Researcher: Here are the two sequences, both numbered sequentially along the chain shown, not by an antibody scheme.
Target, the endoribonuclease YbeY from Pseudobdellovibrionaceae: MKVNIVNEPEKLLSAPQLKKLVQRICRYFAVKKIRNRQMLLKKKELTVVFLSRAEMKTINYQFRKKNKPTDILSFASGDPESLGELLLCLPVLEEQAKRQQHSLQHETAYMLIHGILHLLGYDHELSKAEEQLMFRLQDRCFEEISRLFRSNIQSNST
Starting binder, a nanobody: QVQLVESGGGLVQAGGSLRLSCAASGFIDNLIFAWWYRQAPGKEREWVAAILLSSGSTWYADSVKGRFTISRDNAKNTVYLQMNSLKPEDTAVYYCNVLRLIGEGYSDNYWGQGTQVTVSA

Co-folded model of the target and the binder:
Amino acid sequence: MKVNIVNEPEKLLSAPQLKKLVQRICRYFAVKKIRNRQMLLKKKELTVVFLSRAEMKTINYQFRKKNKPTDILSFASGDPESLGELLLCLPVLEEQAKRQQHSLQHETAYMLIHGILHLLGYDHELSKAEEQLMFRLQDRCFEEISRLFRSNIQSNST
Amino acid sequence: QVQLVESGGGLVQAGGSLRLSCAASGFIDNLIFAWWYRQAPGKEREWVAAILLSSGSTWYADSVKGRFTISRDNAKNTVYLQMNSLKPEDTAVYYCNVLRLIGEGYSDNYWGQGTQVTVSA
């Protein structure tokens, strides 16, 4: 999976580190019994874009008719070579990480896992069972990823 | 449907400049991003530049920062790529792409046919 990082933030991870993180999430799910895992094998590209509050607010209004920023938007692609786009608002993720008393790296990694599962067709809003399944998959993936990125993801957790 | 037509490619000497155009037609509501990609022979396509069509915010790959400029003319539904200080490694087919919203959590990318840029030493 080729990963494009657009507008990488200085205070999170380097672009190479972000690419490795996303690629590791994709490899993790590619060998699991999950929905649409063949897309991870066939699709060659995934794009991650970091946006300001104002930029995210504009898109969130266009897409969801909510005149406020959100943490992530995910767009599954009809392109045979692209899994889709993940749009992240780092300032919103910073606020969430502070409120939940864990690092920005932790919040971002968890949100990328969440976004990738959405690109694979999971939707926690469909049912309680779908919500529970999705959170279980997210938590298991995060545990695996945390072992690989331990010093970078968990260092600010309190 | 969205139709994209690129133009402005050609042969140029190293250090020269070219301006590419991408004209969009058809159903152009809900376009969010425009992108320029390039693909050299035997290589994977690579992202070059992006513009958020609502705000005009722009981003560039490291290989082209300071040399290339993406811009838009909303009245003409056209996106441009100004390429300055061209190098032989910029030789590729350049593709325009637009991201359009089509529903909840879904989008389509629409591609032009591409325009050849050749930079001679």
Where on the target does the nanobody sit?

Modeller: On a surface with a greasy middle and a charged rim. Target strands supply Val6, Thr47, Val49, Leu51, Phe75, Ala76 and Leu87, and a helix adds Glu55, Ile59 and Phe63. Around them lie the target's Glu8, Glu45, Asp79 and Glu85, so the rim is largely acidic. All structures and binding outcomes discussed here are computed by a prediction model; no assay has measured any of them.

Researcher: The first mutant carries three mutations in CDR3: L99H, L101T and G105T. In the starting design, Leu99 rests on the target's Glu85, Leu101 lies against Phe63 and Phe75, and Gly105 pairs backbone to backbone with Ala76. What happens?

Modeller: The trio is predicted to weaken binding, so the starting design remains the working design. His99 gains a hydrogen bond to Glu85, Thr101 still touches both phenylalanines, and Thr105 keeps its backbone pairing. Elsewhere, the binder's Trp35 loses its contact with the target's Val49. That loss of greasy contact may contribute, but the three mutations came together and none can be singled out.

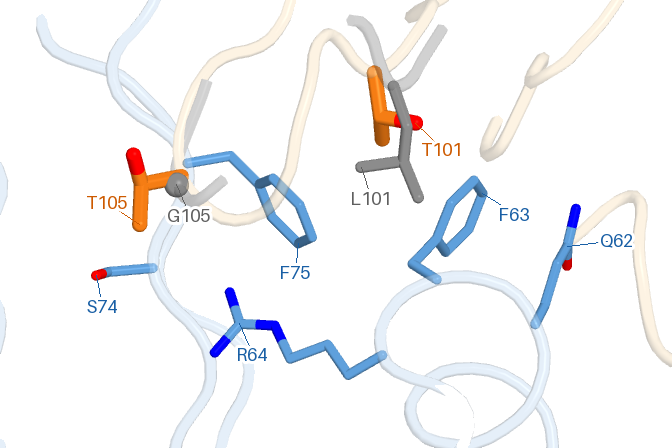
Close-up of G105T and L101T, with the old side chains gray, the new ones orange and the target's residues, including Phe63 and Phe75, blue. Throughout, dashed lines are the polar contacts of just the one model drawn; the text goes by what most predictions agree on, which may be fewer bonds.

Researcher: Consider W59K in CDR2. Trp59 spreads over the target's Val6, Asn7, Leu51 and Glu55. Can a lysine do its job among so many acids?

Modeller: Predicted affinity falls sharply, and the mutation is not kept. Lys59 does form a salt bridge with the target's Glu8, and the binder's Ser55 gains a hydrogen bond to Glu55. But Trp35 loses its contacts with Val6, Thr47 and Val49. One salt bridge probably cannot repay the loss of so much aromatic surface.

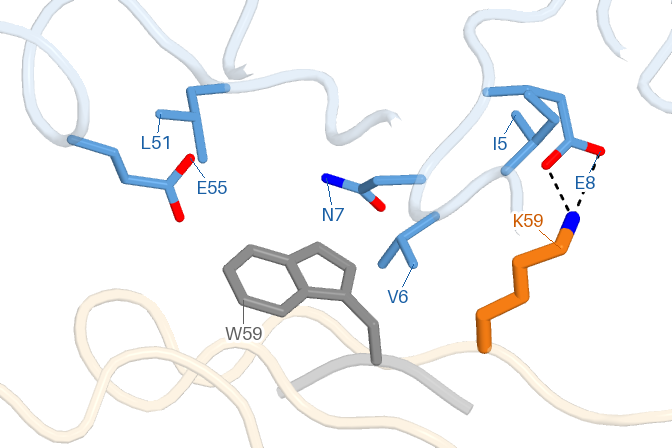
Close-up of W59K beside the target's Val6, Glu8, Leu51 and Glu55.

Researcher: Also in CDR2, L52V trims a side chain that lies against the target's Glu55 and Ile59. Both residues are greasy, so does the difference matter?

Modeller: It is predicted to be severely damaging, and Leu52 stays. The model does not place Val52 with confidence, so its contacts cannot be read. Since valine is greasy too, its smaller size is the likelier problem.

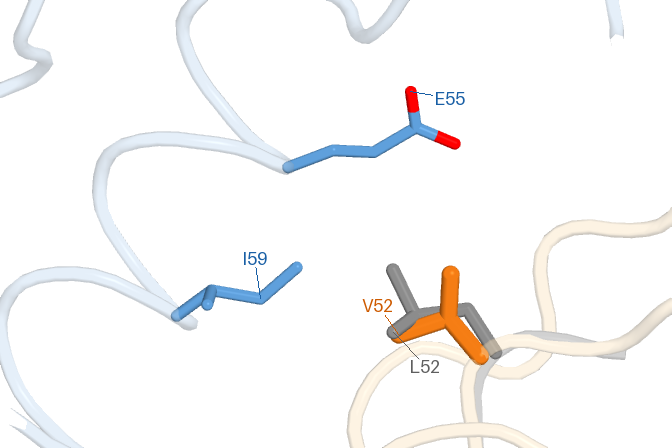
Close-up of L52V beside the target's Glu55 and Ile59.

Researcher: At the end of CDR3, Asn109 makes a hydrogen bond to the target's Ser77. What does N109H do?

Modeller: This mutant is predicted to strengthen binding, and it becomes the working design. His109 leaves Ser77 and instead touches Glu85, with a hydrogen bond to it. The binder's Arg45 loses a salt bridge with the target's Glu45, while Asp62 no longer sits close to the like-charged Glu8. Histidine can carry a positive charge, which may suit an acidic neighbour such as Glu85.

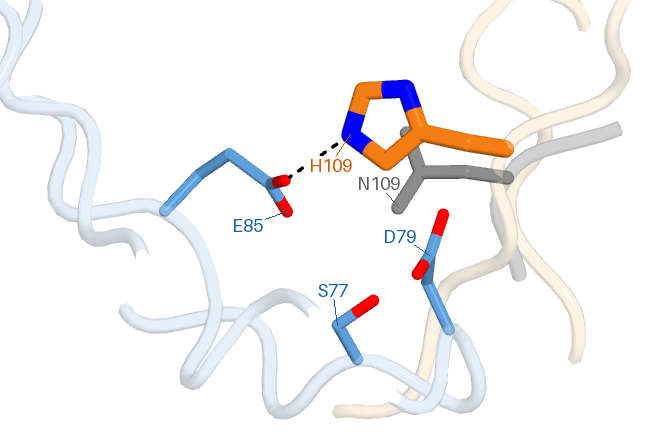
Close-up of N109H beside the target's Ser77, Asp79 and Glu85.

Researcher: With His109 in place, S107N enlarges a neighbouring CDR3 residue. Ser107 touches the target's Phe75, pairs through its backbone with Ala76 and Gly78, and hydrogen-bonds to Glu85. Is there room for asparagine?

Modeller: Apparently not much: predicted affinity falls, and Ser107 is retained. Asn107 keeps only the contact with Phe75. Arg45 picks up salt bridges with the target's Glu45 and Asp79 and a contact with Glu81, yet the prediction still worsens. The bulkier side chain probably disturbs the close backbone pairing.

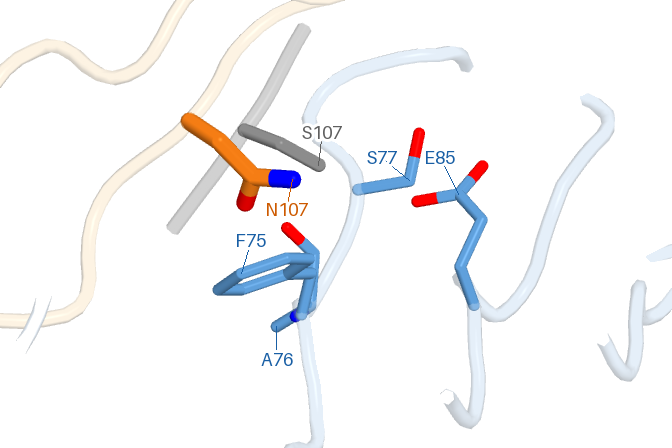
Close-up of S107N beside the target's Phe75, Ala76, Ser77 and Glu85.

Researcher: Y106F removes just a hydroxyl from CDR3. Tyr106 rests against the target's Ala76. Is that hydroxyl useful?

Modeller: The mutation is predicted to be tolerated, with binding about the same, so the working design keeps its tyrosine. Phe106 makes the same contact with Ala76. The aromatic ring, which both residues share, probably does most of the work here.

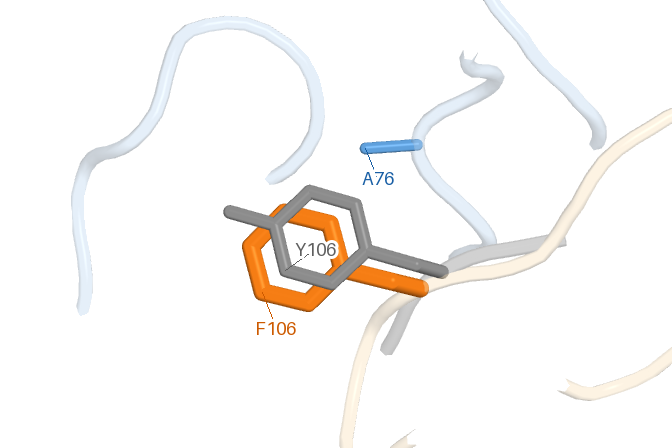
Close-up of Y106F beside the target's Ala76.

Researcher: Back in CDR2, Ser57 hydrogen-bonds to the target's Glu55. S57N offers a longer polar side chain. Does it serve equally well?

Modeller: No, it is predicted to weaken binding, and Ser57 stays. Asn57 keeps the hydrogen bond to Glu55, but its neighbours suffer: Leu52 loses Ile59, and Trp59 loses Leu51 and Glu55. The extra bulk may push these greasy side chains out of place.

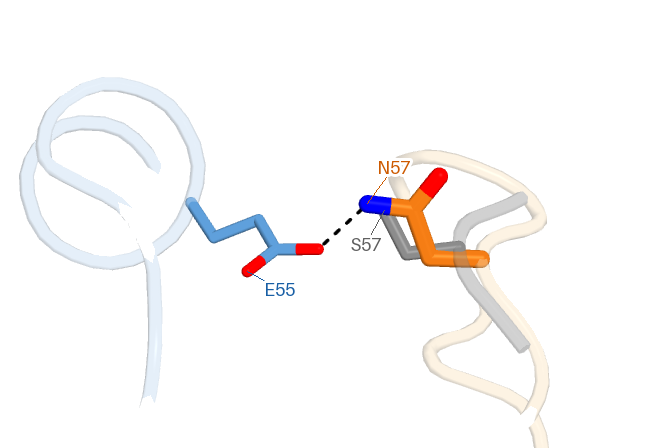
Close-up of S57N beside the target's Glu55.

Researcher: W35V replaces a CDR1 tryptophan that covers the target's Val6 and Thr47. Valine is greasy as well, so how does it fare?

Modeller: The mutation is predicted to be highly damaging, and Trp35 remains. Val35 has no lasting contact with the target. Arg45 regains its salt bridge with Glu45, but that does not rescue the prediction. Valine is probably too small to cover the surface that tryptophan does.

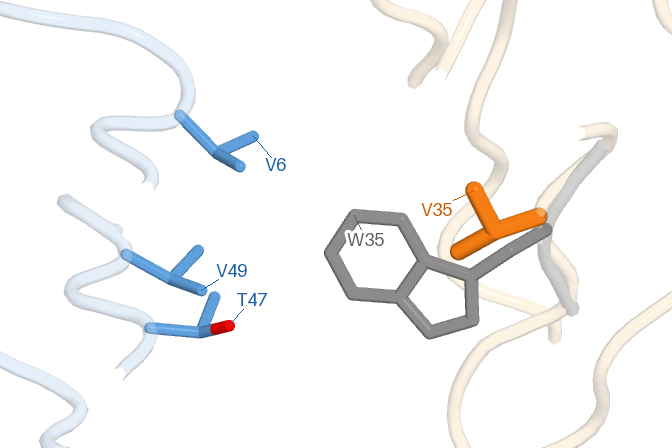
Close-up of W35V beside the target's Val6, Thr47 and Val49.

Researcher: Ser55, in CDR2, only grazes the target's Glu55. What does S55D do from such a marginal position?

Modeller: Predicted affinity falls, so the serine is kept. Asp55 grazes Glu55 just as lightly, while Trp59 loses its own contact with that glutamate. Two negative charges near each other probably repel.

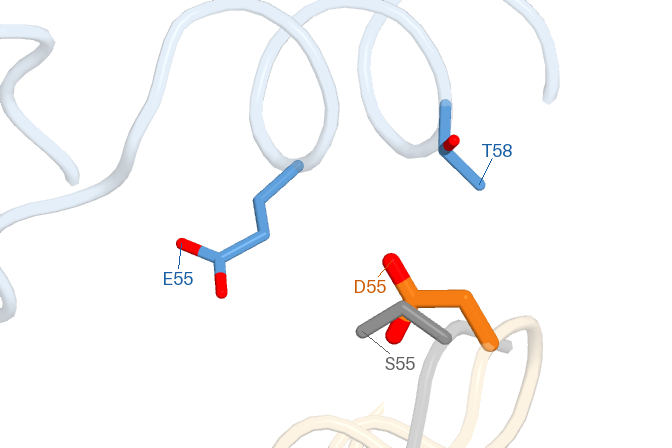
Close-up of S55D beside the target's Glu55 and Thr58.

Researcher: I32L, in CDR1, swaps one greasy residue for another of the same size. Ile32 touches the target's Ile59. Does the shape matter?

Modeller: It seems to: the mutation is predicted to be advantageous, and Leu32 enters the working design beside His109. Leu32 still touches Ile59, and the binder's Asn30 now reaches the target's Phe63. Leucine's different branching may fit this greasy patch better, though the contacts explain only part of the gain.

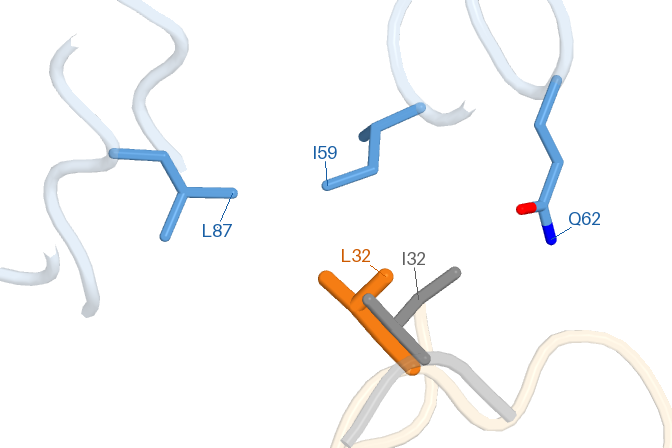
Close-up of I32L beside the target's Ile59, Gln62 and Leu87.

Researcher: Another mutant combines F33I in CDR1 with L101S and G105M in CDR3. Phe33 touches the target's Val49 and Leu87, Leu101 touches Phe63 and Phe75, and Gly105 pairs through its backbone with Ala76. What is the combined effect?

Modeller: The combination is predicted to weaken binding greatly and is dropped. Ile33 holds no lasting contact, Ser101 keeps only Phe63, and Met105 preserves the backbone pairing. New contacts do appear, from Leu32 and Ser107 to Phe75 and from Trp59 to Val49, but they do not make up the difference. Greasy contact lost at 33 and 101 is a plausible cause, although the mutant cannot divide the blame.

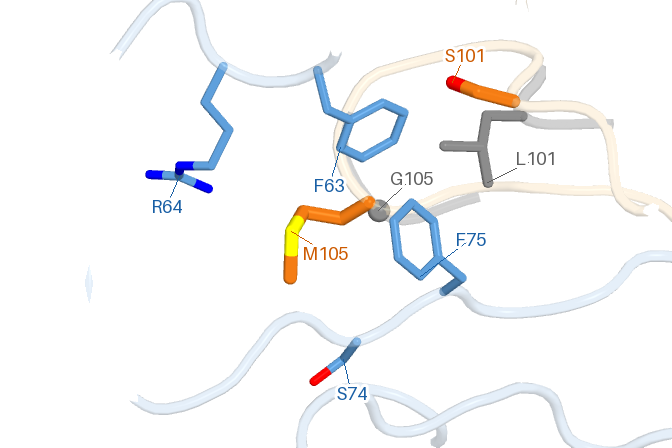
Close-up of G105M and L101S beside the target's Phe63, Arg64, Ser74 and Phe75.

Researcher: Here G105M returns with different partners, I28T in CDR1 and S55A in CDR2. Ile28 has no lasting contact with the target, Ser55 only grazes Glu55, and Gly105 has its backbone pairing with Ala76. How does this set do?

Modeller: The set is predicted to strengthen binding, so all three mutations join His109 and Leu32 in the working design. Thr28 still has no lasting contact, Ala55 grazes Glu55 as before, and Met105 keeps the backbone pairing. The one new contact is between the binder's Glu104 and the target's Arg64. Those opposite charges may help, but the contacts explain little, and the gain cannot be assigned to any one mutation.

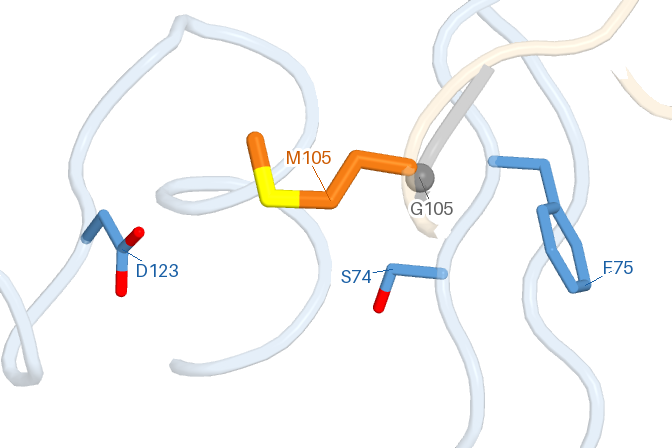
Close-up of G105M beside the target's Ser74, Phe75 and Asp123.

Researcher: M105S tests that position alone. Met105 is held to the target's Ala76 by its backbone. Does its side chain count?

Modeller: Hardly, it seems: predicted affinity is about the same, and the working design keeps its methionine. Ser105 retains the pairing with Ala76, and Glu104 gains a backbone hydrogen bond to Arg64. The backbone probably matters more here than the side chain.

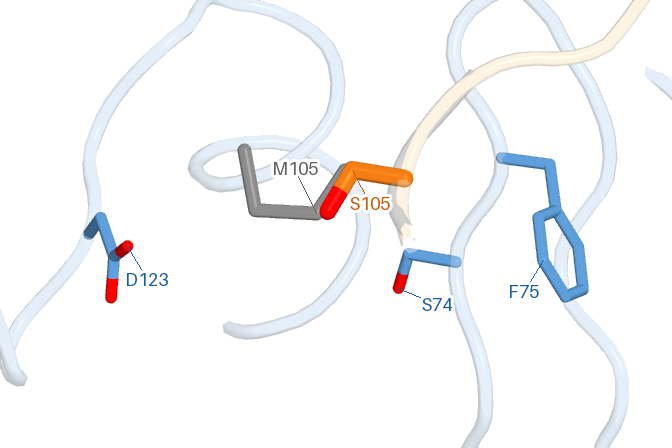
Close-up of M105S beside the target's Ser74, Phe75 and Asp123.

Researcher: L31W puts a large aromatic ring in CDR1, where Leu31 only brushes the target's Phe63. Does the added size find a use?

Modeller: The mutation is predicted to be neutral, so Leu31 stays. Trp31 brushes Gln62 as well as Phe63, but no firm contact forms. Extra aromatic surface probably adds little where it meets so little of the target.

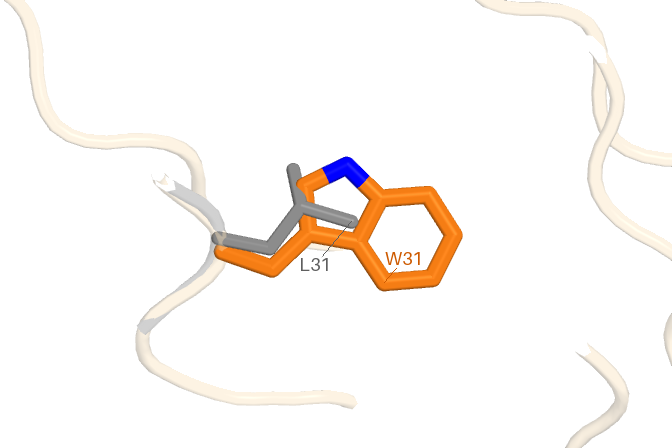
Close-up of L31W, where no target residue is close enough to be drawn.

Researcher: This mutant joins L101A, M105G and H109S, all in CDR3. Leu101 touches the target's Phe63 and Phe75, Met105 has its backbone pairing with Ala76, and His109 touches Asp79 and hydrogen-bonds to Glu85. What do three smaller side chains do?

Modeller: Together they are predicted to leave binding about the same, and the working design is unchanged. Ala101 still touches both phenylalanines, Gly105 keeps its pairing, and Ser109 turns to Asp79 with a contact and a hydrogen bond. Leu32 also gains Phe75. The preserved contacts may explain the tolerance, but opposing effects could be cancelling out.

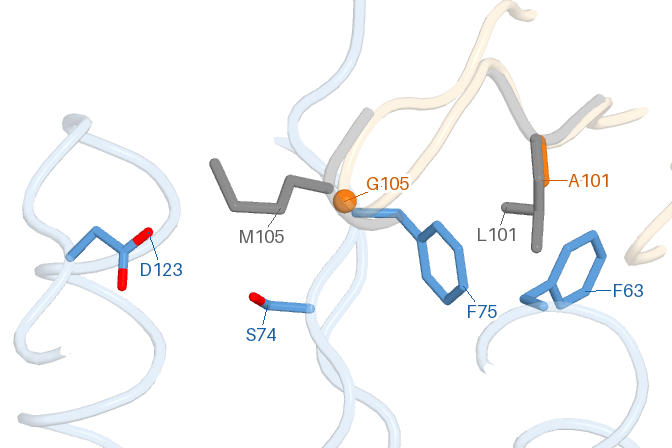
Close-up of M105G and L101A beside the target's Phe63, Ser74, Phe75 and Asp123.

Researcher: Which design comes out best overall?

Modeller: The working design with I28T, I32L, S55A, G105M and N109H. It is predicted to bind far more strongly than the starting design, and its interface is modelled with confidence.
Best design: QVQLVESGGGLVQAGGSLRLSCAASGFTDNLLFAWWYRQAPGKEREWVAAILLSAGSTWYADSVKGRFTISRDNAKNTVYLQMNSLKPEDTAVYYCNVLRLIGEMYSDHYWGQGTQVTVSA

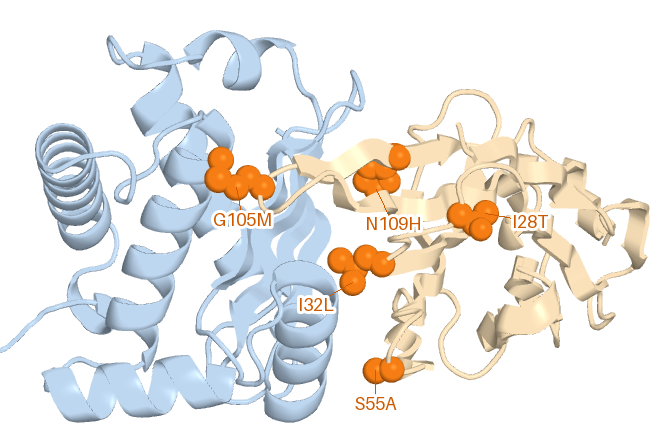
The whole final complex, with the target pale blue, the binder pale orange and the side chains that differ from the start shown as orange spheres.

Researcher: What, then, does this target want from a binder?

Modeller: Above all, the predictions favor large greasy side chains over the middle of the site. Trp35 and Trp59 cover the strand residues around Val6, and Leu52 sits against Ile59 and Glu55; shrinking any of them, or putting a charge at 59, is predicted to be very costly. Leucine is favored over isoleucine at 32. Phe33 probably belongs to this greasy core too, but it was replaced only in combination.

Researcher: And where does size hurt?

Modeller: At 57 and 107, where small serines are favored over asparagine. At 105 the backbone pairing with Ala76 seems to be what counts, since methionine and serine are predicted to do equally well. An aromatic ring suits 106, with or without the hydroxyl, and 31 gains nothing from a larger residue.

Researcher: What about the acidic rim?

Modeller: Avoid adding negative charge near the target's Glu55, as S55D shows. Alanine at 55 is acceptable as part of a favorable set, though its own effect is unknown. At 109, histidine facing Glu85 is favored over asparagine, while serine is tolerated only in a combination that could hide a cost. Position 101 is equally unsettled: alanine appears in a neutral combination, threonine and serine in weaker ones. So the predictions favor keeping the broad greasy core first, leaving the tight backbone pairing undisturbed, and then matching the rim with polar or potentially positive side chains.